Side-chain replacements in a minibinder against an Echinococcus calcium-binding protein

The target, an Echinococcus calcium-binding protein or possibly one domain of it, has the sequence: MHIYHRIERALSTLLSTTNMPSAVEAFLQSVDKDGSGTIDTKELLAALGESGLDEKLVQEFINEHDKDHDGQLNLKELKDFLASCGCL

The starting design, an 83-residue minibinder, has the sequence: QSKKKRIYLALIGYKIMKIVAKINIKQILNTIDLVEELLKDEETEMSKEELEAIKNSLEKTIDDIKKKIDEMEKEVKKMEENQ

The two are predicted to dock like this:
């Protein structure tokens, strides 16, 4: 009978979280200032600010993927979009 | 028209993917740091061969992520230059 080591369990947990879906969730959490579980135009623009993107384009991006029409993206919408971009 | 709008949406998607990929790489690098500490620890019950295999797999994953980002960047540059 094998004895599981505390450190080996911690490593297994870290390995299970080092994947693209986990990184998308971490991205959402990093830009979600109000803890709503969604991203609005200002939060997304701030996250992309180094890129010099136009606010109008960011708003159109959100509108294109906002199935609930609340002006925000949730985790599922963001994951679905990024999965589609992987085929570009 | 609509083709130009789709190019702009693809550019936003690329930039989001780049940020997500950087977060993913940082998470993998933190895991590699833990594996390297285990490799130095003589009390660990995991074999050095198992730990080195995990490290090599994580390093390959980082390389694959970087290659995908490089490919996307080249496609974006082609779109911008052909406009």

The site is largely helical and nonpolar. The binder's long first helix runs from the target's Leu53, Leu57 and Phe61, past Phe27 and Leu82, to an N-terminal helix bearing Ile7, Leu11, Leu14 and Leu15. The binder's second helix also meets target Leu15. All structures and binding effects here come from scoring modelled interfaces, and none is measured. Every replacement is in the binder, and each design is built on and compared with the reference, the best design so far.

Design 1 applies Val20Arg+Ile54Glu to the starting sequence. Val20 rests on target Ala23, Val24 and Phe27, and Ile54 on target Leu15. Predicted affinity decreases, and the pair is dropped. The model finds no reliable binding arrangement. Both replacements put a charge against nonpolar surface, where shedding water is costly, so either could be responsible.

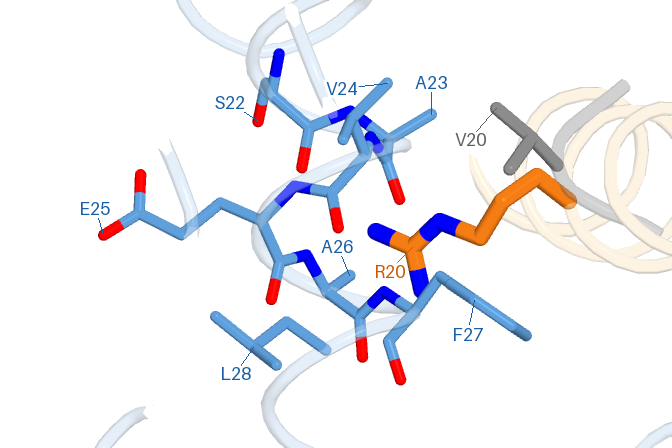
Val20Arg, overlaid on the reference pose near target Ala23, Val24 and Phe27, with the old side chain gray, the new one orange and target residues blue. In every panel, a dashed line is a polar contact in that particular model; only those that persist from model to model count as bonds in the text.

Design 2 carries Ile16Lys alone. Ile16 sits among target Phe27, Leu44, Phe61 and Leu82. The replacement is predicted to destabilize the complex and is not kept. The binder's placement becomes uncertain, probably because this hydrophobic pocket offers nothing to compensate a buried lysine charge.

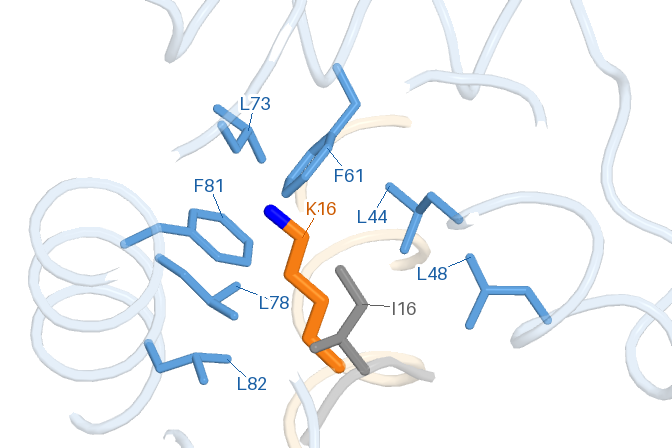
Ile16Lys, overlaid on the reference pose among target Leu44, Phe61 and Leu82.

Design 3 combines Thr44Ser, in the loop between the binder's helices, with Ile65Thr, in the second helix. Neither original residue touches the target consistently. The design is superior by the score and becomes the reference. The new residues make no lasting contact either, and binder Ile16 loses target Phe61, so the contacts do not explain the gain.

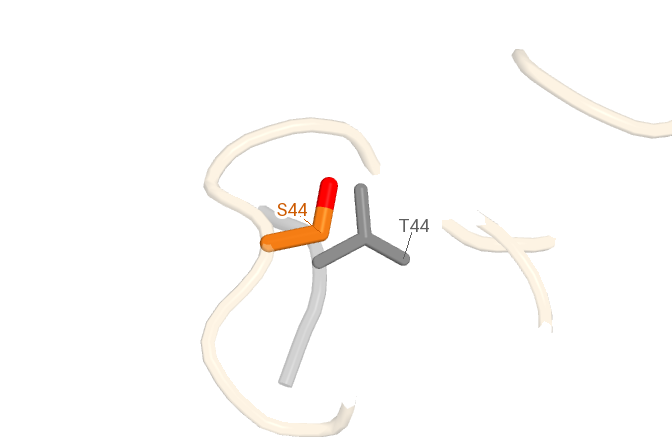
Thr44Ser, with no target residue near enough to draw.

Design 4 introduces Ile12Ala+Lys15Glu+Gln27Arg. In the reference, Ile12 lies against target Val58 and Phe61, Lys15 against target Leu53, and Gln27 against target Ala23. The predicted effect is strongly negative, and all three are discarded. No dependable pose emerges. Alanine removes most of a nonpolar side chain, and glutamate brings a charge closer to the backbone beside a leucine. Both are plausible costs, but neither can be separated from the arginine's effect.

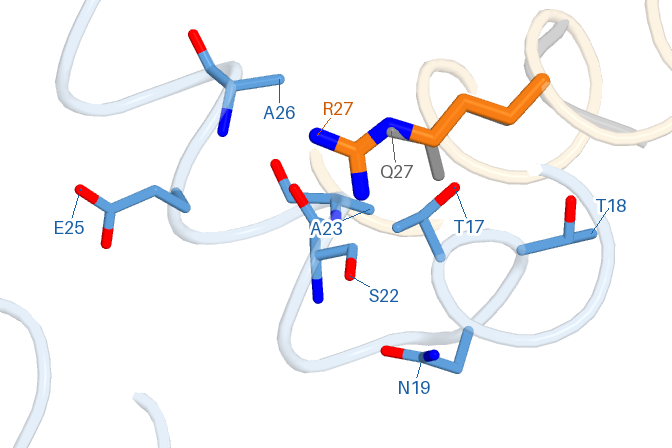
Gln27Arg, overlaid on the reference pose near target Thr18, Ala23 and Ala26.

Design 5 contains Leu34Ile+Leu38Ala+Glu50Met. Leu34 covers target Ala10 and Leu11, Leu38 also meets that leucine, and Glu50 has no regular partner. Predicted affinity decreases sharply, leaving the reference unchanged. The model cannot place this binder with confidence. Reshaping one leucine and truncating another a helical turn away may spoil the fit to the target's N-terminal helix, although no replacement is tested alone.

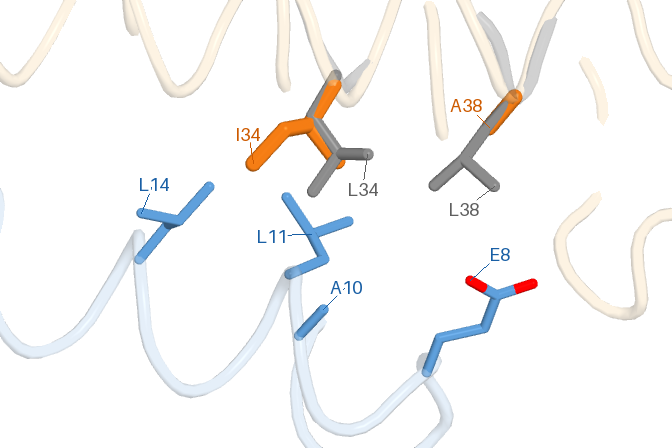
Leu34Ile+Leu38Ala, overlaid on the reference pose beside target Glu8, Ala10, Leu11 and Leu14.

Design 6 pairs Leu9Lys with Val35Thr. Leu9 starts out against target Phe61, and Val35 against target Leu11. The pair is predicted to be neutral and is not adopted. Lys9 forms a salt bridge with target Glu64 and leans on target Phe81, while Thr35 only grazes target Leu11. Elsewhere, binder Leu11 and Tyr14 reach target Leu53 and Cys87, respectively, and binder Thr31 loses a hydrogen bond to target Thr18. Position 9 may tolerate lysine because an acidic partner lies within reach.

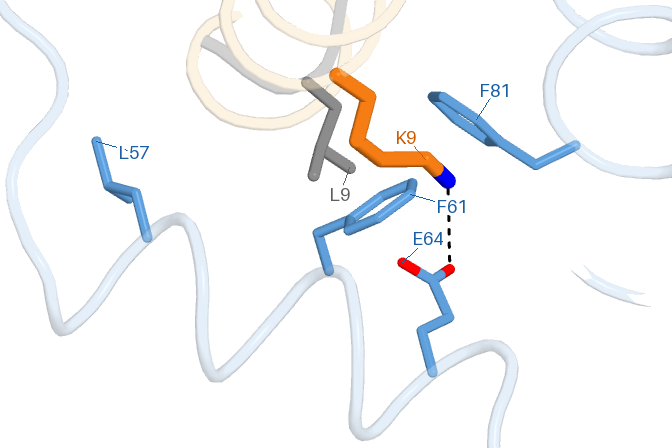
Leu9Lys with target Leu57, Phe61, Glu64 and Phe81.

Design 7 pairs Lys15Leu with Val35Thr, at positions that contact target Leu53 and Leu11, respectively. Predicted affinity increases, and both replacements enter the reference. Leu15 of the binder lies on target Ser51, and Thr35 again makes only marginal contact. Binder Leu11 and Ile12 gain target Leu53, with Ile12 giving up target Val58. An uncharged position 15 may help nonpolar side chains gather around Leu53. Since Val35Thr also occurs in the neutral design 6, the leucine is the likelier contributor, but it is not isolated.

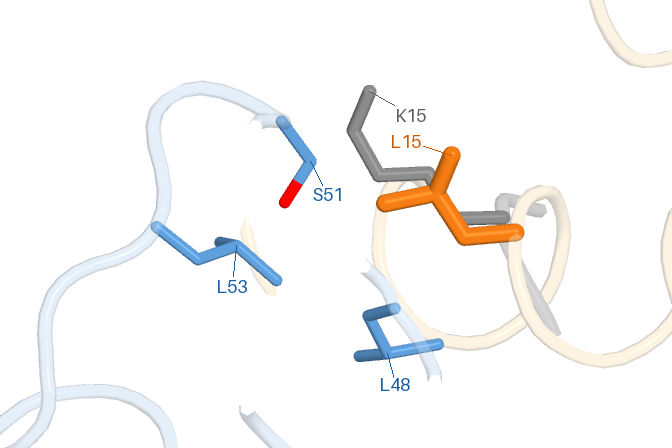
Lys15Leu with target Leu48, Ser51 and Leu53.

Design 8 makes the single replacement Gly13Ala, where the glycine scarcely reaches target Phe81, Leu82 and Cys87. It is predicted to stabilize the complex and is carried forward. Ala13 fits against target Phe81 and Cys85. The added methyl group probably fills a small gap, and alanine also favors a helix more than glycine does.

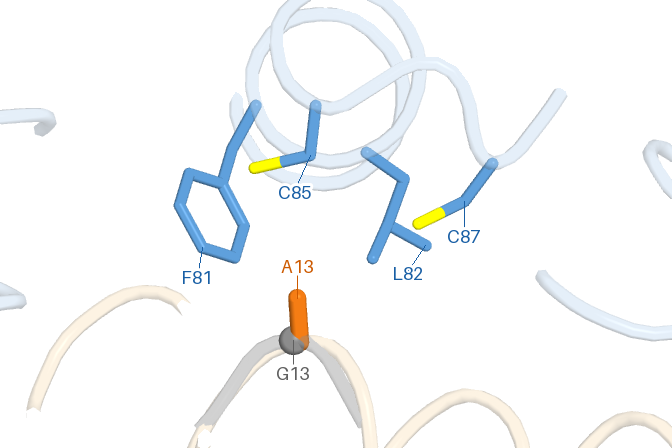
Gly13Ala with target Phe81, Leu82, Cys85 and Cys87.

Design 9 tests Lys68Phe in the second helix. Lys68 lies along target Cys87 and donates a hydrogen bond to its backbone. By the score, this design is markedly inferior, so lysine stays. Phe68 loses both interactions and merely brushes target Met20. Binder Ile19 gains target Leu48, but binder Thr31, Leu34 and Leu38 each lose a partner on the N-terminal helix. The target's C-terminal loop appears to suit a flexible hydrogen-bond donor, a role that phenylalanine cannot fill.

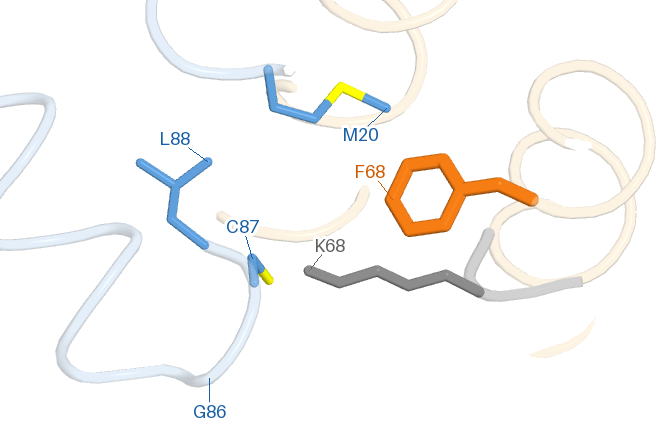
Lys68Phe with target Met20, Gly86, Cys87 and Leu88.

Design 10 consists of Thr31Ala+Ile54Leu. Thr31 contacts target Leu14 and Leu15, and Ile54 shares the latter. The predicted effect is positive, making this the reference. Ala31 retains only target Leu14, Leu54 stays on target Leu15, and binder Leu34 shifts from target Leu14 to Ile7. A smaller, nonpolar residue at 31 may let the helices settle together, and both new residues favor helices more than their beta-branched predecessors. The gain belongs to the pair.

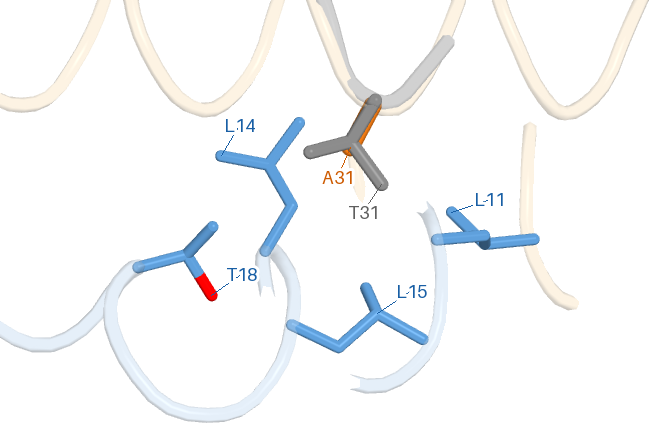
Thr31Ala with target Leu11, Leu14, Leu15 and Thr18.

Design 11 introduces Met17Phe+Leu34His. Met17 reaches target Leu82, Cys87 and Leu88, while Leu34 spans target Ile7, Ala10 and Leu11. The combination is predicted to be strongly deleterious and is set aside. Phe17 keeps target Cys87 but trades the leucines for target Met20, and His34 sits on target Ile7, Leu11 and Leu14. Binder Leu11, Ile12 and Ala13 also lose contacts. A rigid ring may fit less well than flexible methionine, and polar histidine is a doubtful match for aliphatic neighbors. Their separate costs are unknown.

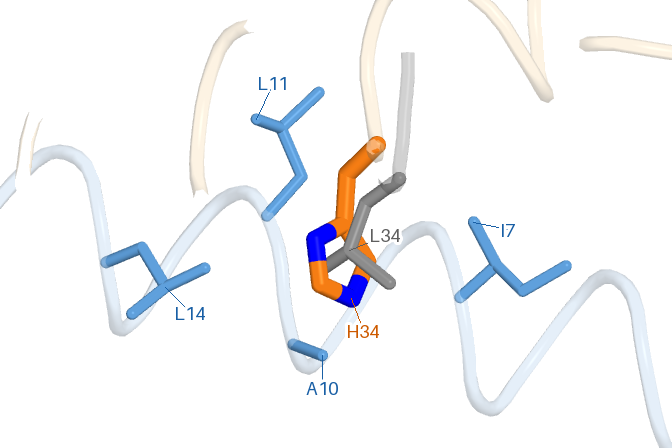
Leu34His with target Ile7, Ala10, Leu11 and Leu14.

Design 12 carries Asn30Asp+Ala31Tyr. Both positions face target Leu14, Asn30 only glancingly and Ala31 directly. A large decrease in predicted affinity follows, and neither replacement is retained. Asp30 makes no consistent contact, whereas Tyr31 spreads over target Ala10, Leu11 and Leu14. However, binder Ile23, Ile28 and Leu34 lose target Ala23, Thr18 and Leu11, respectively. The tyrosine may wedge the helices apart, though the added negative charge could also matter.

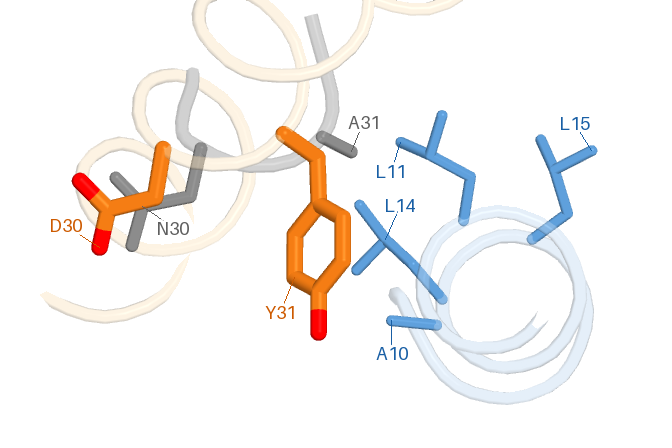
Asn30Asp+Ala31Tyr with target Ala10, Leu11, Leu14 and Leu15.

Design 13 has only Ile19Gln, replacing a side chain that touches target Phe27 and Leu48. Predicted affinity is essentially unchanged, and the reference keeps isoleucine. Gln19 holds on to Phe27, while binder Ile16 picks up target Leu48 and Leu78, and binder Ile23 loses target Ala23. Position 19 seems to accept a neutral polar residue, perhaps because its neighbor takes over the lost packing.

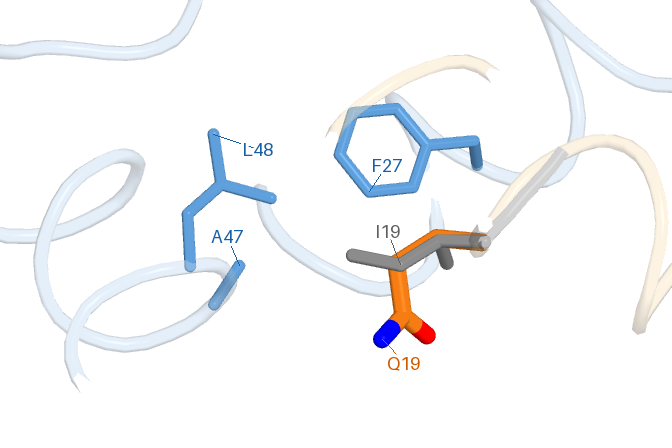
Ile19Gln with target Phe27, Ala47 and Leu48.

Design 14 combines Ala31Gln with Leu54Phe, at positions resting on target Leu14 and Leu15, respectively. The pair is predicted to destabilize the complex considerably and is dropped. Gln31 adds a hydrogen bond to target Thr17, and Phe54 covers both target leucines. Meanwhile, binder Leu34 moves from target Ile7 and Ala10 to Leu14, and binder Ile12 loses target Phe81. As in design 12, extra bulk here seems to displace existing packing, but either replacement could be the cause.

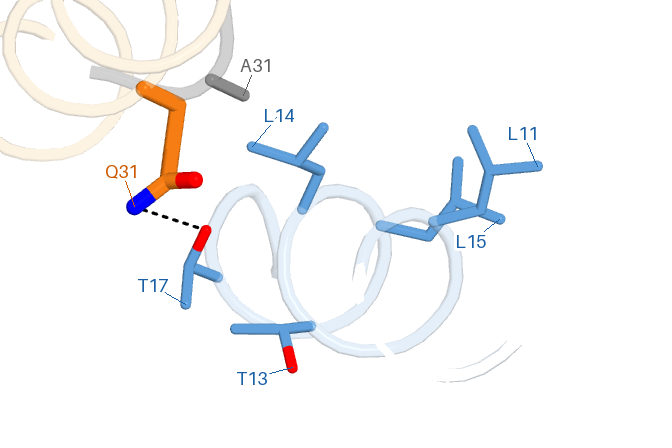
Ala31Gln with target Leu11, Leu14, Leu15 and Thr17.

Design 15 contains Leu11Ser+Ala13Tyr. The binder's Leu11 meets target Leu53, and Ala13 meets target Phe81 and Cys85. The result is far inferior by the score, and the reference stands. Ser11 no longer engages the target, while Tyr13 extends to target Leu82 and Gly86 as well. Binder Ile12 loses target Leu53 and Phe81, and binder Met17 loses target Leu82. A space that accommodates a methyl group may be too shallow for tyrosine, and removing the leucine may add to the cost.

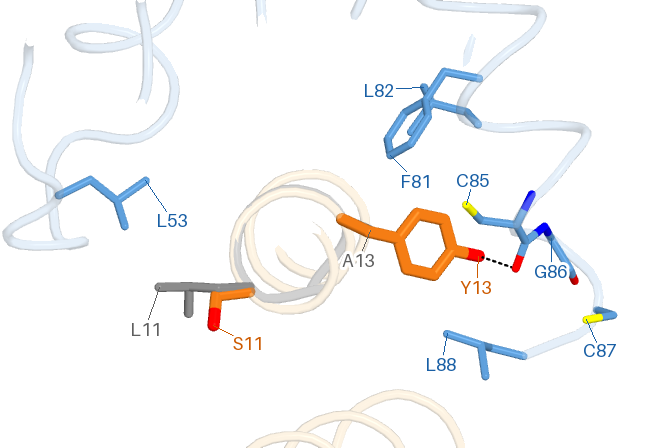
Leu11Ser+Ala13Tyr with target Leu53, Phe81, Leu82, Cys85 and Gly86.

Design 16 introduces Tyr8Met+Ile28Val+Glu37Ile. Tyr8 lies on target Leu57, Ile28 lies on target Thr18, and Glu37 just reaches target Ile7. Together they are predicted to be beneficial, and all three pass into the reference. Each new residue keeps its predecessor's partner, and binder Val20 loses target Met20, so the contacts offer no clear explanation. Methionine may adapt more easily to the leucine surface, and isoleucine removes a charge near a nonpolar patch.

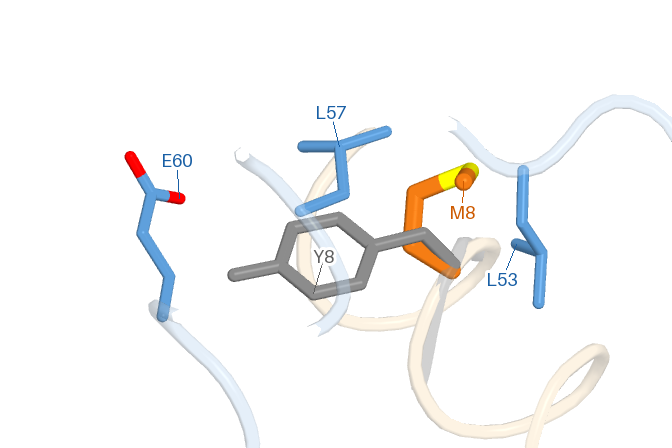
Tyr8Met with target Leu53, Leu57 and Glu60.

Design 17 carries Lys3Leu+Lys18Arg, at two first-helix positions without persistent target contacts. The predicted effect is negligible, and the pair is not adopted. Neither new side chain engages the target, which probably explains the indifference, although binder Glu45 gains a contact with target His5.

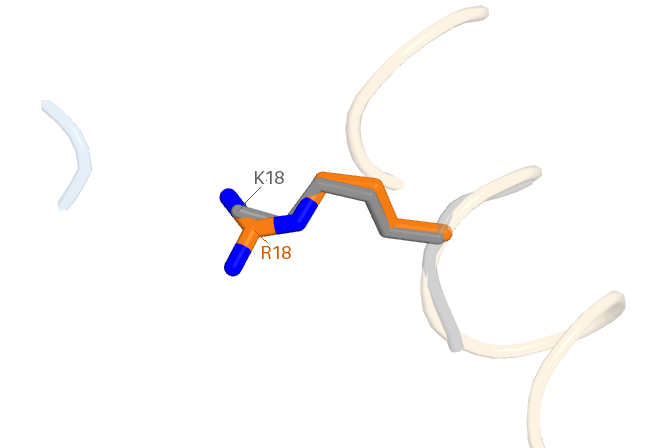
Lys18Arg, which has no target residue within drawing distance.

Design 18 combines Met8Tyr, a return to the starting residue, with Gln27Val. Met8 contacts target Leu57, and Gln27 skims target Leu14, Thr17, Thr18 and Ala26. Predicted affinity decreases greatly, and both are discarded. Tyr8 now lies against target Phe61, Asp66 and His69, and Val27 against target Leu14. Binder Leu11 and Leu15 lose target Leu53 and Ser51, suggesting that this end of the helix shifts. Tyrosine occupied position 8 in earlier references, so its presence alone is not a clear explanation. The valine or the altered sequence context may contribute.

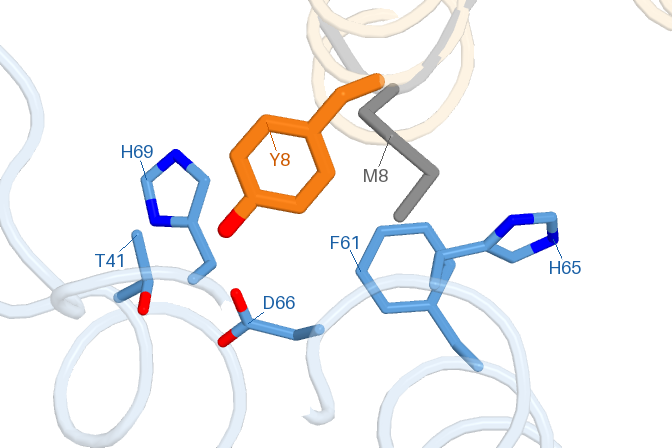
Met8Tyr with target Phe61, His65, Asp66 and His69, the reference binder overlaid on the new pose.

The best design overall is design 16, which is far superior to the start by the score and has a confidently predicted interface. It accumulates Tyr8Met+Gly13Ala+Lys15Leu+Ile28Val+Thr31Ala+Val35Thr+Glu37Ile+Thr44Ser+Ile54Leu+Ile65Thr.

Its sequence is: QSKKKRIMLALIAYLIMKIVAKINIKQVLNAIDLTEILLKDEESEMSKEELEALKNSLEKTIDDTKKKIDEMEKEVKKMEENQ

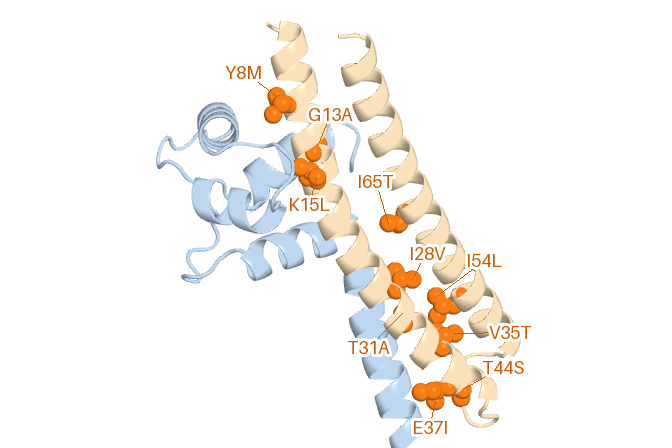
The whole final complex, with the target pale blue, the binder pale orange and side chains that differ from the start as orange spheres.

For this target, the predictions favor a continuous nonpolar face on the binder's first helix. At its center, Ile16 fills the pocket of target Phe27, Leu44 and Leu82, flanked by binder Ile12, Met17, Val20 and Ile23. Binder Leu11 and Leu15 gather on target Leu53, and Met8 covers target Leu57. Binder leucines at 34, 38, 54 and 58 hold the target's N-terminal helix. Small side chains are favored at binder positions 13 and 31, with the evidence for alanine clearest at 13.

Polar groups are favored at the margins. Binder Lys68 bonds to the backbone of the target's C-terminal loop, Lys5 pairs with target Glu64, and Asp41 and Ser44 bond to target Tyr4 and Glu8, respectively. Binder positions 3, 9, 18 and 19 appear tolerant of the replacements tried. The predictions argue against charge at 16 and a nonpolar ring in place of Lys68. From combined replacements, they also disfavor charge at 20 or 54, truncation at 11, 12 or 38, and bulk at 13 or 31, even when the larger side chain makes new contacts.